Antibody side chains at the surface of ferrous iron transport protein A

A loop proline, surrounded by residues from both antibody chains, marks this site on ferrous iron transport protein A from Bacillota. Our binder is an antibody Fv, considered as a ranked series of variants. All structures and binding effects here are computed predictions, not measurements.

Target: MSTQFLNTLRVGESGVVAHVAGERAMCRRLFDLGLVPGTTVTCTAVSPAGDPAAYLIRGAVIALRGRDAAGVRLAEEVWA

Starting design: VH: QITLKESGPTLVKPTQTLTLTCTVSGFSLTDDGVHWIRQPPGKALEWLGVINYGGRVAYNAAFMSRLTITKDNSKNQVVLTMNNMDPVDTATYYCARTDSDVNALDYWGQGTLVTVSS VL: DIQMTQSPSSLSASVGDRVTITCKASQDIINVLAWYQQKPGKAPKLLIYDASSRFTGVPDRFSGSGYGTDFTFTISSLQPEDIATYFCQQYLFDPFTFGQGTKLEIK

Predicted starting complex, target first:
């Protein structure tokens, strides 16, 4: 069993948010974007440099830096 | 101070292979990625590819059959190899850095003009 | 590939003027856009990243805005040293692509 984080999703992969950790202001911003437990997220793009990446969240696409996405833990099962 | 400097030949004949070296200072190649970009005279910049902190590469598909990017972390060097050069490849070649905080090309080398002619 | 289209291709302005340059991406790039300044014979310098964040050491007269496909770069009060060509660039999708540039001259 491996722990899955938002920043570990490859393009086309989806997962369900389990927990959001980090600084209070960042957690609030992530919650405002819809990254709450139970939400399905899909990685839609990763920059050629590996960072940032784009995620589909509740019908909107946002870009996150890897360090911010690493604060979002996913449920164990990730799918394409 | 963060610096990048391109070195290599400035004149190459058609069909020859170009090898350019980017020597970096002020940061570690194990922390940050290095890109190669070129600018034909009077034209827009063209991204060629990247080697990231972990040594993985991505190439612009338009050049990918002719490009190899490698690095030596201990020598602070990133090497671009481009096969089968043609006069249309005449350009100034730059190396540039990205880091995890900015993600854009935050520091650039001075560039080196490579002329491809008979 | 994502096409980055700048307007205008060139412009002339006086010292003290407000200068605005636009950049349009052919697809939604969110805010993953940078602006560079390039003086003749020199490498580009990063001015703005993430559409609106000013890079270290960049004077506050330089600013950027936009989201999605439409982006704007502004010099609030043009200085003589701002003579250069300015490029936008997206860095979300493979390959990285640049605008064709806007050449800025002083009247």
């Amino acid at each position: 069993m491996s722990t899955q984080f938002l920043n570990t999703l490859r393009v086309g992969e989806s997962g369900v948010v389990a927990h959001v950790a980090g600084e209070r202001a960042m957690c609030r911003r992530l919650f405002d974007l819809g990254l709450v437990p139970g939400t399905t997220v899909t990685c839609t793009a990763v920059s050629p440099a590996g960072d940032p990446a784009a995620y589909l969240i509740r019908g909107a696409v946002i870009a996150l830096r890897g360090r911010d996405a690493a604060g979002v833990r996913l449920a164990e099962e990730v799918w394409a | 101070q963060i610096t990048l400097k391109e070195s290599g030949p400035t004149l190459v004949k058609p069909t020859q292979t170009l090898t350019l070296t980017c020597t970096v200072s002020g940061f570690s190649l194990t922390d940050d990625g290095v890109h190669w970009i070129r600018q034909p005279p009077g034209k827009a910049l063209e991204w060629l590819g990247v080697i990231n902190y972990g040594g993985r590469v991505a190439y612009n598909a338009a050049f990918m059959s002719r490009l190899t990017i490698t690095k030596d972390n201990s020598k602070n060097q990133v090497v671009l190899t481009m096969n089968n050069m043609d006069p249309v490849d005449t350009a100034t070649y730059y190396c540039a850095r990205t880091d995890s905080d900015v993600n854009a090309l935050d520091y650039w080398g001075q560039g080196t003009l490579v002329t491809v002619s008979s | 590939d994502i096409q980055m289209t700048q307007s205008p291709s060139s412009l002339s302005a006086s010292v003290g003027d407000r200068v605005t340059i636009t950049c349009k991406a052919s697809q939604d790039i969110i805010n993953v856009l940078a602006w560079y300044q390039q003086k003749p014979g020199k490498a580009p310098k990063l001015l703005i990243y993430d559409a609106s964040s000013r890079f270290t050491g960049v004077p506050d007269r330089f600013s950027g805005s936009g989201y999605g496909t439409d982006f704007t770069f502004t010099i609030s009060s043009l200085q003589p040293e701002d003579i250069a060509t300015y490029f936008c660039q997206q860095y979300l999708f493979d390959p990285f692509t640049f605008g064709q540039g806007t050449k800025l001259e002083i009247k």

Numbering is sequential along each chain, not by an antibody scheme. The target's proline, Pro48, lies in a loop with Ser47, Ala49, Asp51 and Pro52. Its strands offer a nonpolar patch including Ala45, Ala54 and Val61, while Arg65 and Arg67 supply positive charge. Each step is compared with the parent, the best design so far.

1. Heavy-chain p.Val50Leu and p.Thr98Arg together are predicted to destabilize the complex greatly. In the parent, Val50 of CDR-H2 grazes target Pro48 and Ala49, while Thr98 of CDR-H3 has no consistent target contact. The variant cannot be placed reliably, so contacts do not reveal the cause.

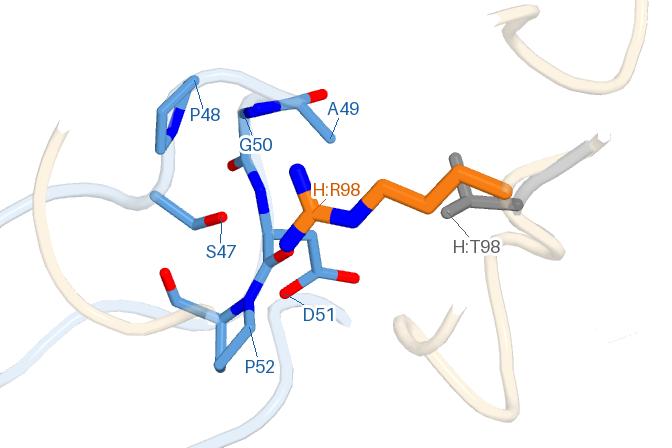
Heavy-chain p.Thr98Arg overlaid on the parent's pose with target Ser47 to Pro52, the old side chain gray, the new orange and target residues blue. Each close-up shows one of several predicted models, with close polar atoms joined by dashes; the text follows the consensus of the predictions, so the two can differ.

2. Light-chain p.Leu92Asp, in CDR-L3, is predicted to impair binding severely. Leucine rests against target Ala45 and Ala54 and shares a backbone hydrogen bond with Ser47. No dependable pose emerges with aspartate, probably because a charged group is costly to bury against alanine methyls.

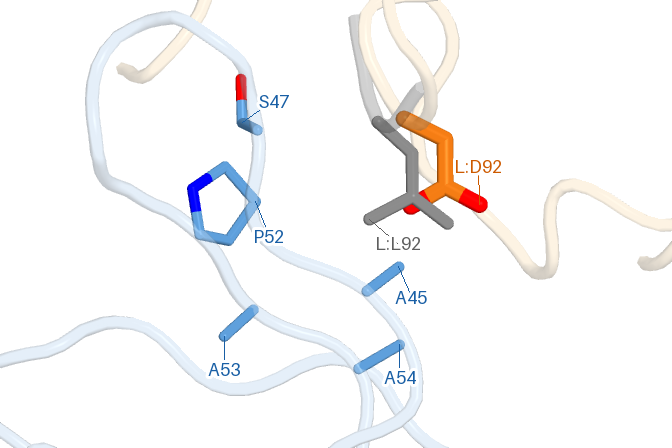
Light-chain p.Leu92Asp on the parent's pose, with target Ala45, Ser47 and Ala54.

3. Combining heavy-chain p.Asn52Tyr with light-chain p.Ile30Asp is predicted to be highly damaging. Asn52 of CDR-H2 only brushes target Ala49, whereas Ile30 of CDR-L1 covers target Val61, Ile62 and Ala63. The new arrangement is uncertain; either charge on that nonpolar strand or bulk beside the loop could be responsible.

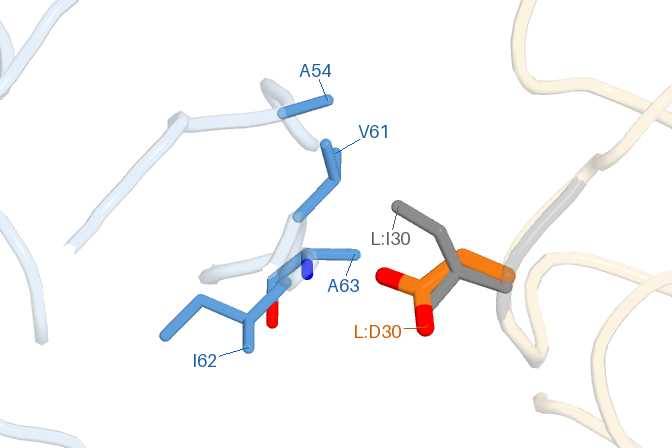
Light-chain p.Ile30Asp on the parent's pose, with target Val61 to Ala63.

4. Light-chain p.Tyr91Asn is predicted to impair binding. This CDR-L3 tyrosine hydrogen-bonds to target Ser47 through its backbone, and the variant has no reliable pose. Since asparagine offers the same backbone atoms, the ring may help position them.

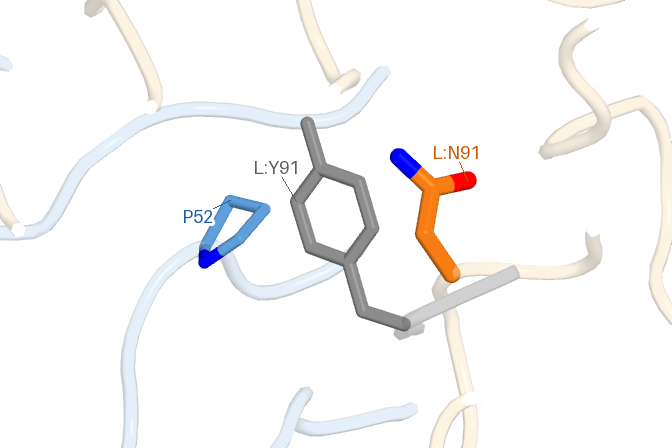
Light-chain p.Tyr91Asn with target Pro52.

5. Light-chain p.Ile30Trp, paired with p.Tyr91Asn, is predicted to destabilize the complex. The parent's contacts with target Ser47 and the Val61 strand cannot be followed in the uncertain model. The asparagine was unfavorable alone, so tryptophan brings no rescue, though its own effect is unclear.

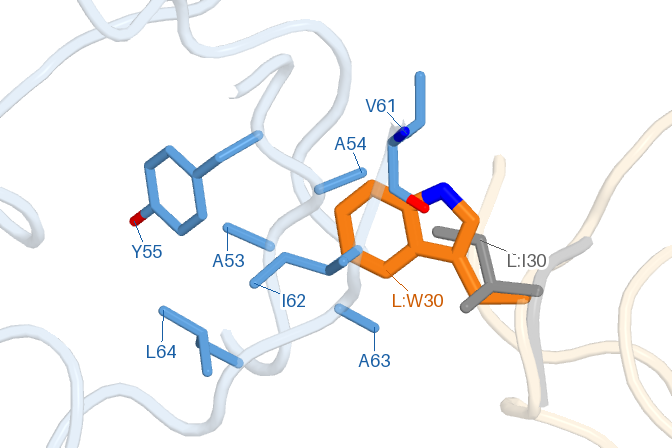
Light-chain p.Ile30Trp on the parent's pose, with target Ala54 and Val61 to Leu64.

6. Heavy-chain p.Asn103Glu with light-chain p.Asp94Ser is predicted to impair binding sharply. Asn103 of CDR-H3 lies against target Asp51 and Pro52, and Asp94 of CDR-L3 against target Pro48. Glutamate might repel the target's aspartate, but there is no trustworthy pose, and neither replacement is isolated.

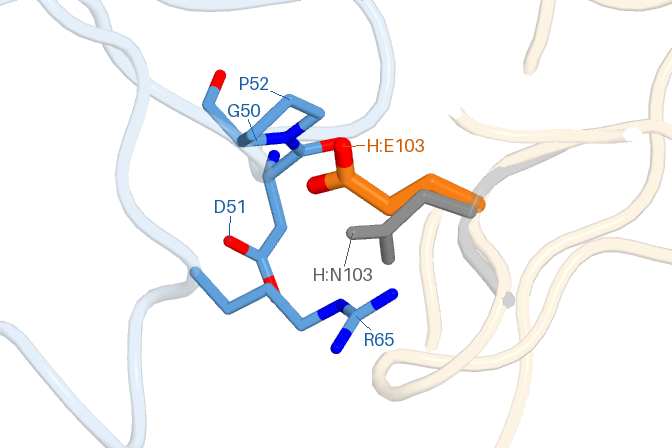
Heavy-chain p.Asn103Glu on the parent's pose, with target Asp51, Pro52 and Arg65.

7. Light-chain p.Phe96Tyr, in CDR-L3, is predicted to stabilize the complex greatly. The ring keeps its contact with target Pro48, and tyrosine adds a hydrogen bond to target Ser47. The likely lesson is that a hydroxyl pays when it finds a partner without sacrificing existing packing. This variant becomes the parent.

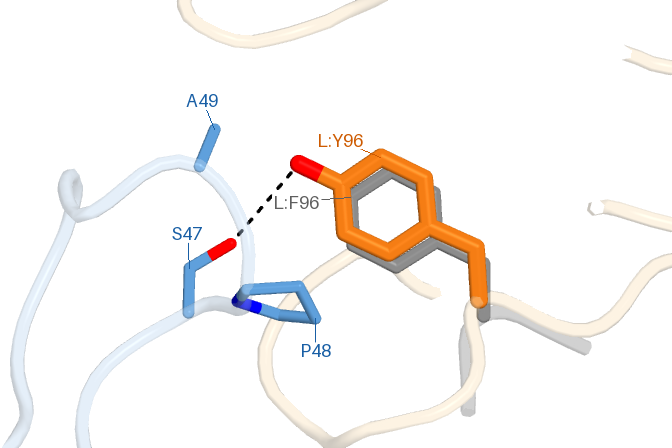
Light-chain p.Phe96Tyr with target Ser47, Pro48 and Ala49.

8. Heavy-chain p.Val50Ile is predicted to be damaging. In this parent, valine fits against both target Pro48 and Ala49; isoleucine keeps only Ala49. Heavy-chain Ala58 also loses the proline, although light-chain Asp50 gains a salt bridge to target Arg65. One extra carbon appears to disturb a close fit, and valine stays.

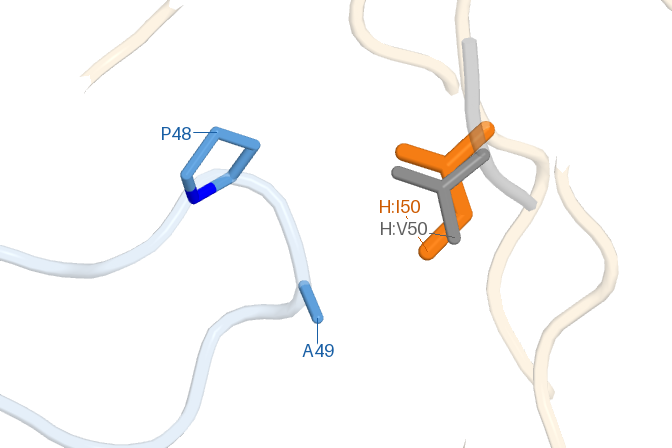
Heavy-chain p.Val50Ile with target Pro48 and Ala49.

9. Light-chain p.Ile30Ala and p.Phe93Leu are jointly predicted to improve binding. Ala30 retains only Val61 of the target strand, and in CDR-L3, packing on target Ala45 gives way to glancing contact with Ala45 and Pro48. Meanwhile, heavy-chain Asn103 and the Val102 backbone gain hydrogen bonds to target Arg65, and light-chain Asp28 meets target Val61. Smaller side chains may let the antibody settle differently. Both replacements carry forward, with neither credited alone.

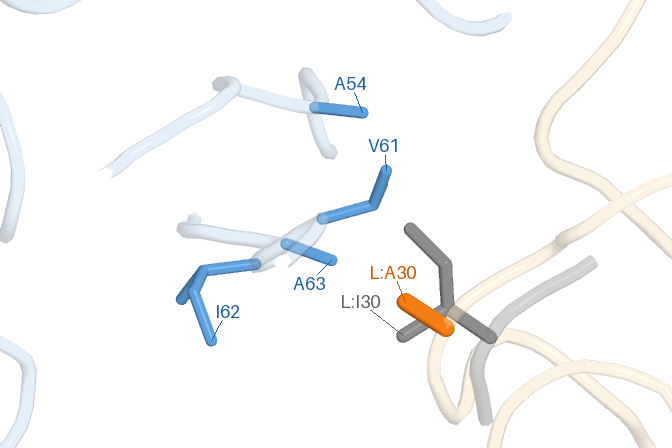
Light-chain p.Ile30Ala with target Ala54 and Val61 to Ala63.

10. The light-chain framework replacement p.Tyr49Ser is predicted to destabilize the complex. Tyrosine only skims target Arg65, yet with serine both that contact and the arginine's bond to the heavy-chain Val102 backbone disappear. The ring may help hold the flexible arginine in place.

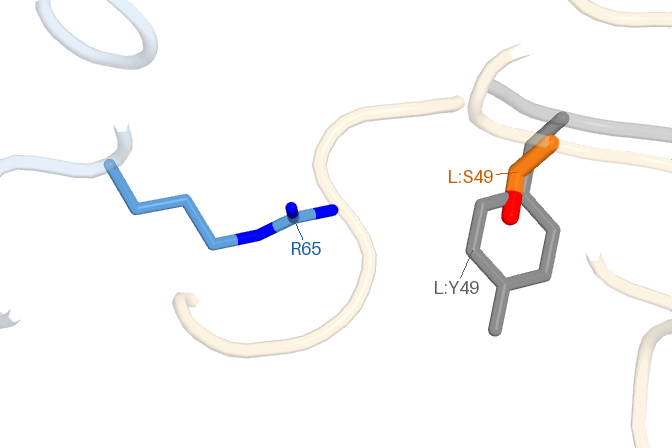
Light-chain p.Tyr49Ser with target Arg65.

11. Light-chain p.Asp28Tyr plus p.Asp94Asn is predicted to be very damaging. Position 28, in CDR-L1, still touches target Val61, and position 94 still touches target Pro48, but light-chain Ala30 loses Val61. These modest shifts do not explain so large a penalty; removing two negative charges may contribute.

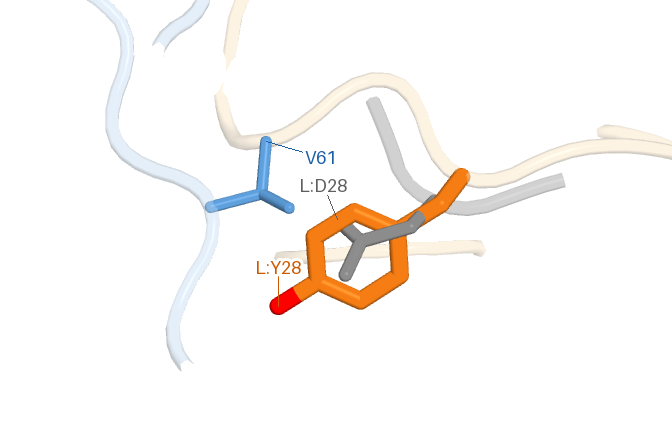
Light-chain p.Asp28Tyr with target Val61.

12. Light-chain p.Asp94Arg is predicted to destabilize the complex severely. Aspartate sits against target Pro48, whereas the arginine variant finds no convincing placement. Greater length or reversed charge could be at fault. The earlier serine and asparagine variants also fit a preference for aspartate, though each carried a second replacement.

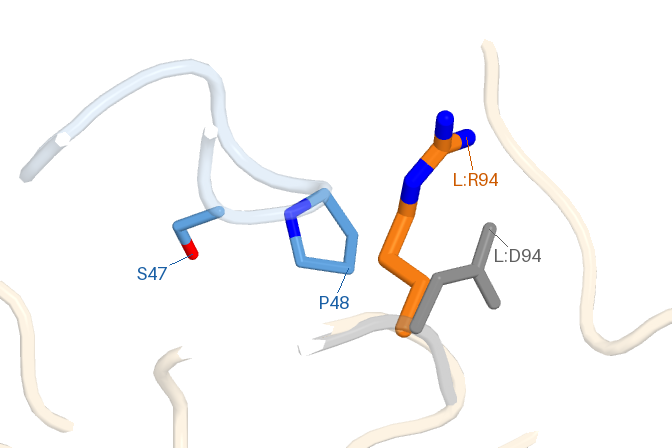
Light-chain p.Asp94Arg on the parent's pose, with target Ser47 and Pro48.

13. Together, heavy-chain p.Asn52Asp and light-chain p.Tyr49Lys are predicted to impair binding greatly. The faint contacts with target Ala49 and Arg65, respectively, vanish, as do the hydrogen bonds from heavy-chain Val102 and Asn103 to that arginine. This echoes step 10, perhaps with added repulsion from lysine, but the new aspartate may share the blame.

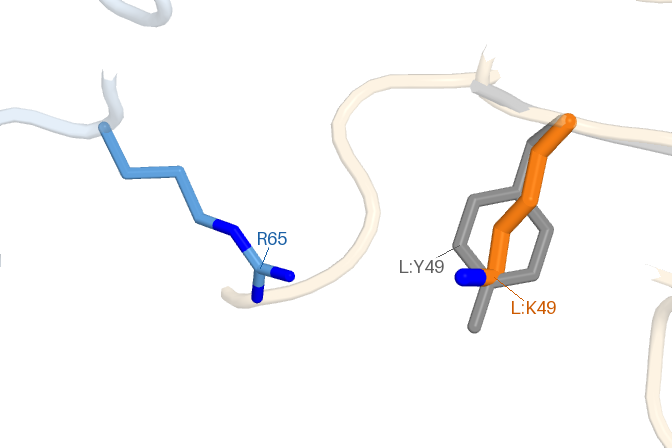
Light-chain p.Tyr49Lys with target Arg65.

14. Heavy-chain p.Gly33Asn with light-chain p.Asp50Gln is predicted to be advantageous. In CDR-H1, asparagine just reaches target Ala49, where glycine made no steady contact. In CDR-L2, glutamine trades the salt bridge to target Arg65 for a light touch, and heavy-chain Asp101 forms a bridge instead. Light-chain Leu92 also gains target Ala53.

Against this, heavy-chain Val102 and Asn103 lose their hydrogen bonds to the arginine, and light-chain Asp28 leaves target Val61. The exchange of charged partners may underlie the benefit, but the replacements cannot be separated. Both enter the parent.

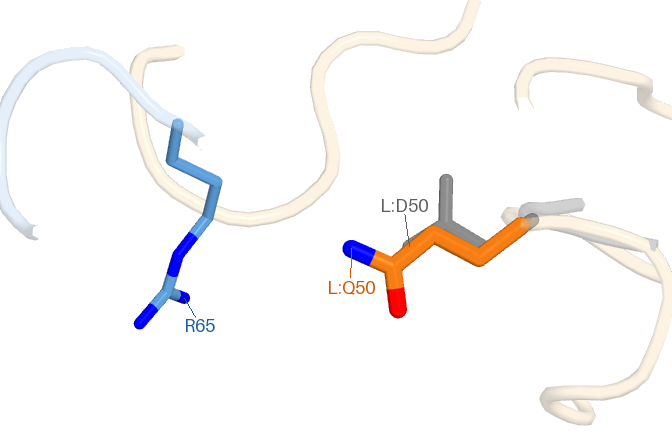
Light-chain p.Asp50Gln with target Arg65.

15. In CDR-H3, heavy-chain p.Ser100Arg and p.Asn103Tyr are predicted to destabilize the complex strongly. Serine's hydrogen bond to target Arg67 becomes a marginal contact between like charges. Tyrosine keeps target Asp51 and Pro52, hydrogen-bonds to the former and reaches Arg65, while light-chain Asp28 and Ala30 gain target Val61. However, heavy-chain Asp101 loses its backbone bond to target Arg65, and light-chain Tyr91 and Leu92 lose target Pro52 and Ala53, respectively. New contacts need not repay those displaced.

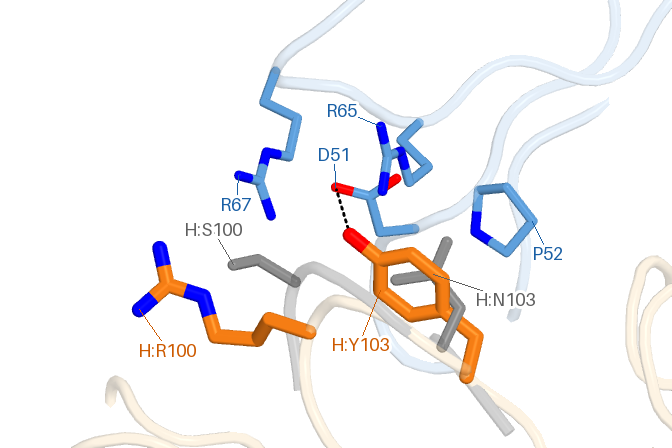
Heavy-chain p.Asn103Tyr and p.Ser100Arg with target Asp51, Pro52, Arg65 and Arg67.

16. Light-chain p.Leu92Gly is predicted to be severely damaging. Leucine now covers target Ala45, Ala53 and Ala54, and without it the pose is unresolved. Glycine could in principle keep the backbone bond to target Ser47, so this step and step 2 both suggest a need for the nonpolar side chain.

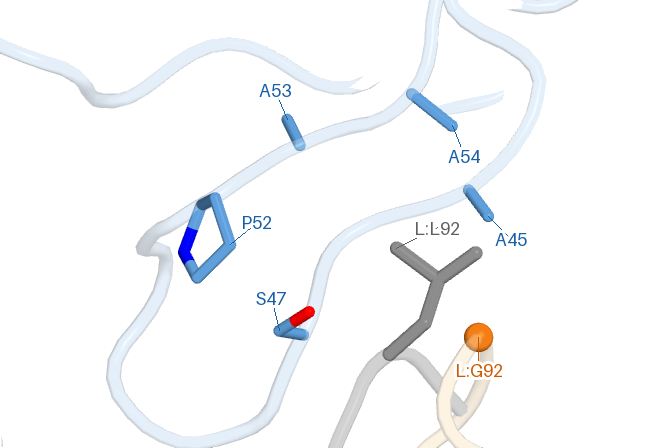
Light-chain p.Leu92Gly with target Ala45, Ser47, Ala53 and Ala54.

17. Light-chain p.Leu93Trp combined with p.Tyr96Trp is predicted to impair binding greatly. Trp93 sits more firmly on target Ala45 than leucine does. Trp96 keeps target Pro48 but lacks the bond to Ser47, and light-chain Leu92 loses target Ala53. Given step 7, the missing hydroxyl is a plausible cause, though either large ring could crowd the loop.

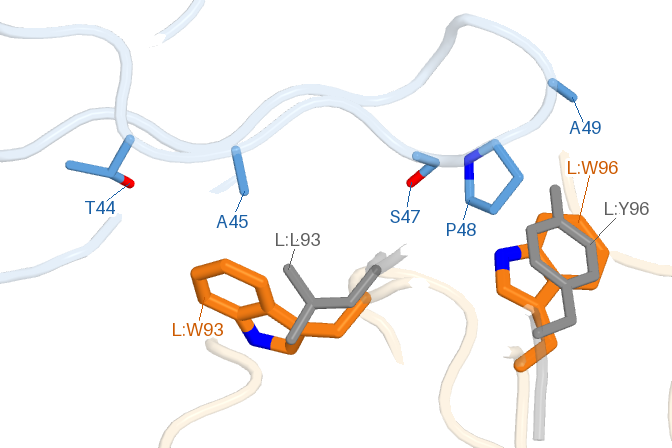
Light-chain p.Tyr96Trp and p.Leu93Trp with target Ala45, Ser47 and Pro48.

The best design overall is the variant from step 14, carrying heavy-chain p.Gly33Asn and light-chain p.Ile30Ala, p.Asp50Gln, p.Phe93Leu and p.Phe96Tyr. Its interface is modelled with confidence, and it is predicted to bind far better than the start.

Final design: VH: QITLKESGPTLVKPTQTLTLTCTVSGFSLTDDNVHWIRQPPGKALEWLGVINYGGRVAYNAAFMSRLTITKDNSKNQVVLTMNNMDPVDTATYYCARTDSDVNALDYWGQGTLVTVSS VL: DIQMTQSPSSLSASVGDRVTITCKASQDIANVLAWYQQKPGKAPKLLIYQASSRFTGVPDRFSGSGYGTDFTFTISSLQPEDIATYFCQQYLLDPYTFGQGTKLEIK

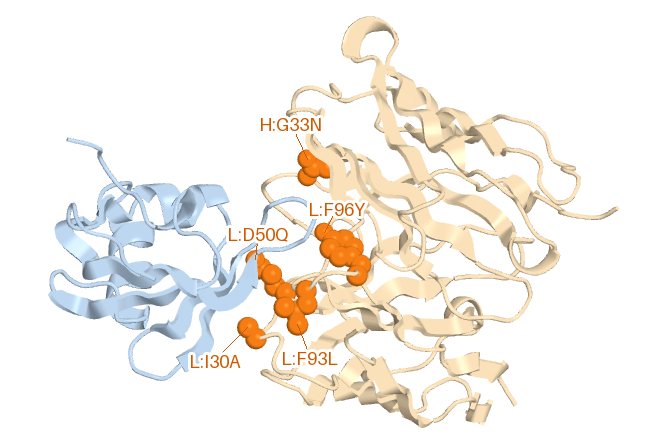
The final complex, with target pale blue, binder pale orange and side chains that differ from the start as orange spheres.

What does this target want? Around its Ser47 and Pro48, the predictions favor a close enclosure: light-chain Tyr96 for its ring and hydroxyl, light-chain Tyr91 and Asp94, and compact heavy-chain Val50 alongside Trp47 and Ala58. Over the target's alanine patch, they favor a nonpolar side chain, light-chain Leu92. Near target Val61, whose backbone bonds to light-chain Tyr67, a small alanine suffices at light-chain position 30, at least when paired with Leu93.

At the target's arginines, the favored arrangement has acidic heavy-chain Asp101 and small, polar Ser100, with aromatic light-chain Tyr49 nearby and neutral heavy-chain Asn103 beside target Asp51. The predictions disfavor enlarging heavy-chain Val50 and, in the light chain, charging or removing the Leu92 side chain, putting arginine at position 94, or replacing Tyr49 or Tyr91 with a small polar residue.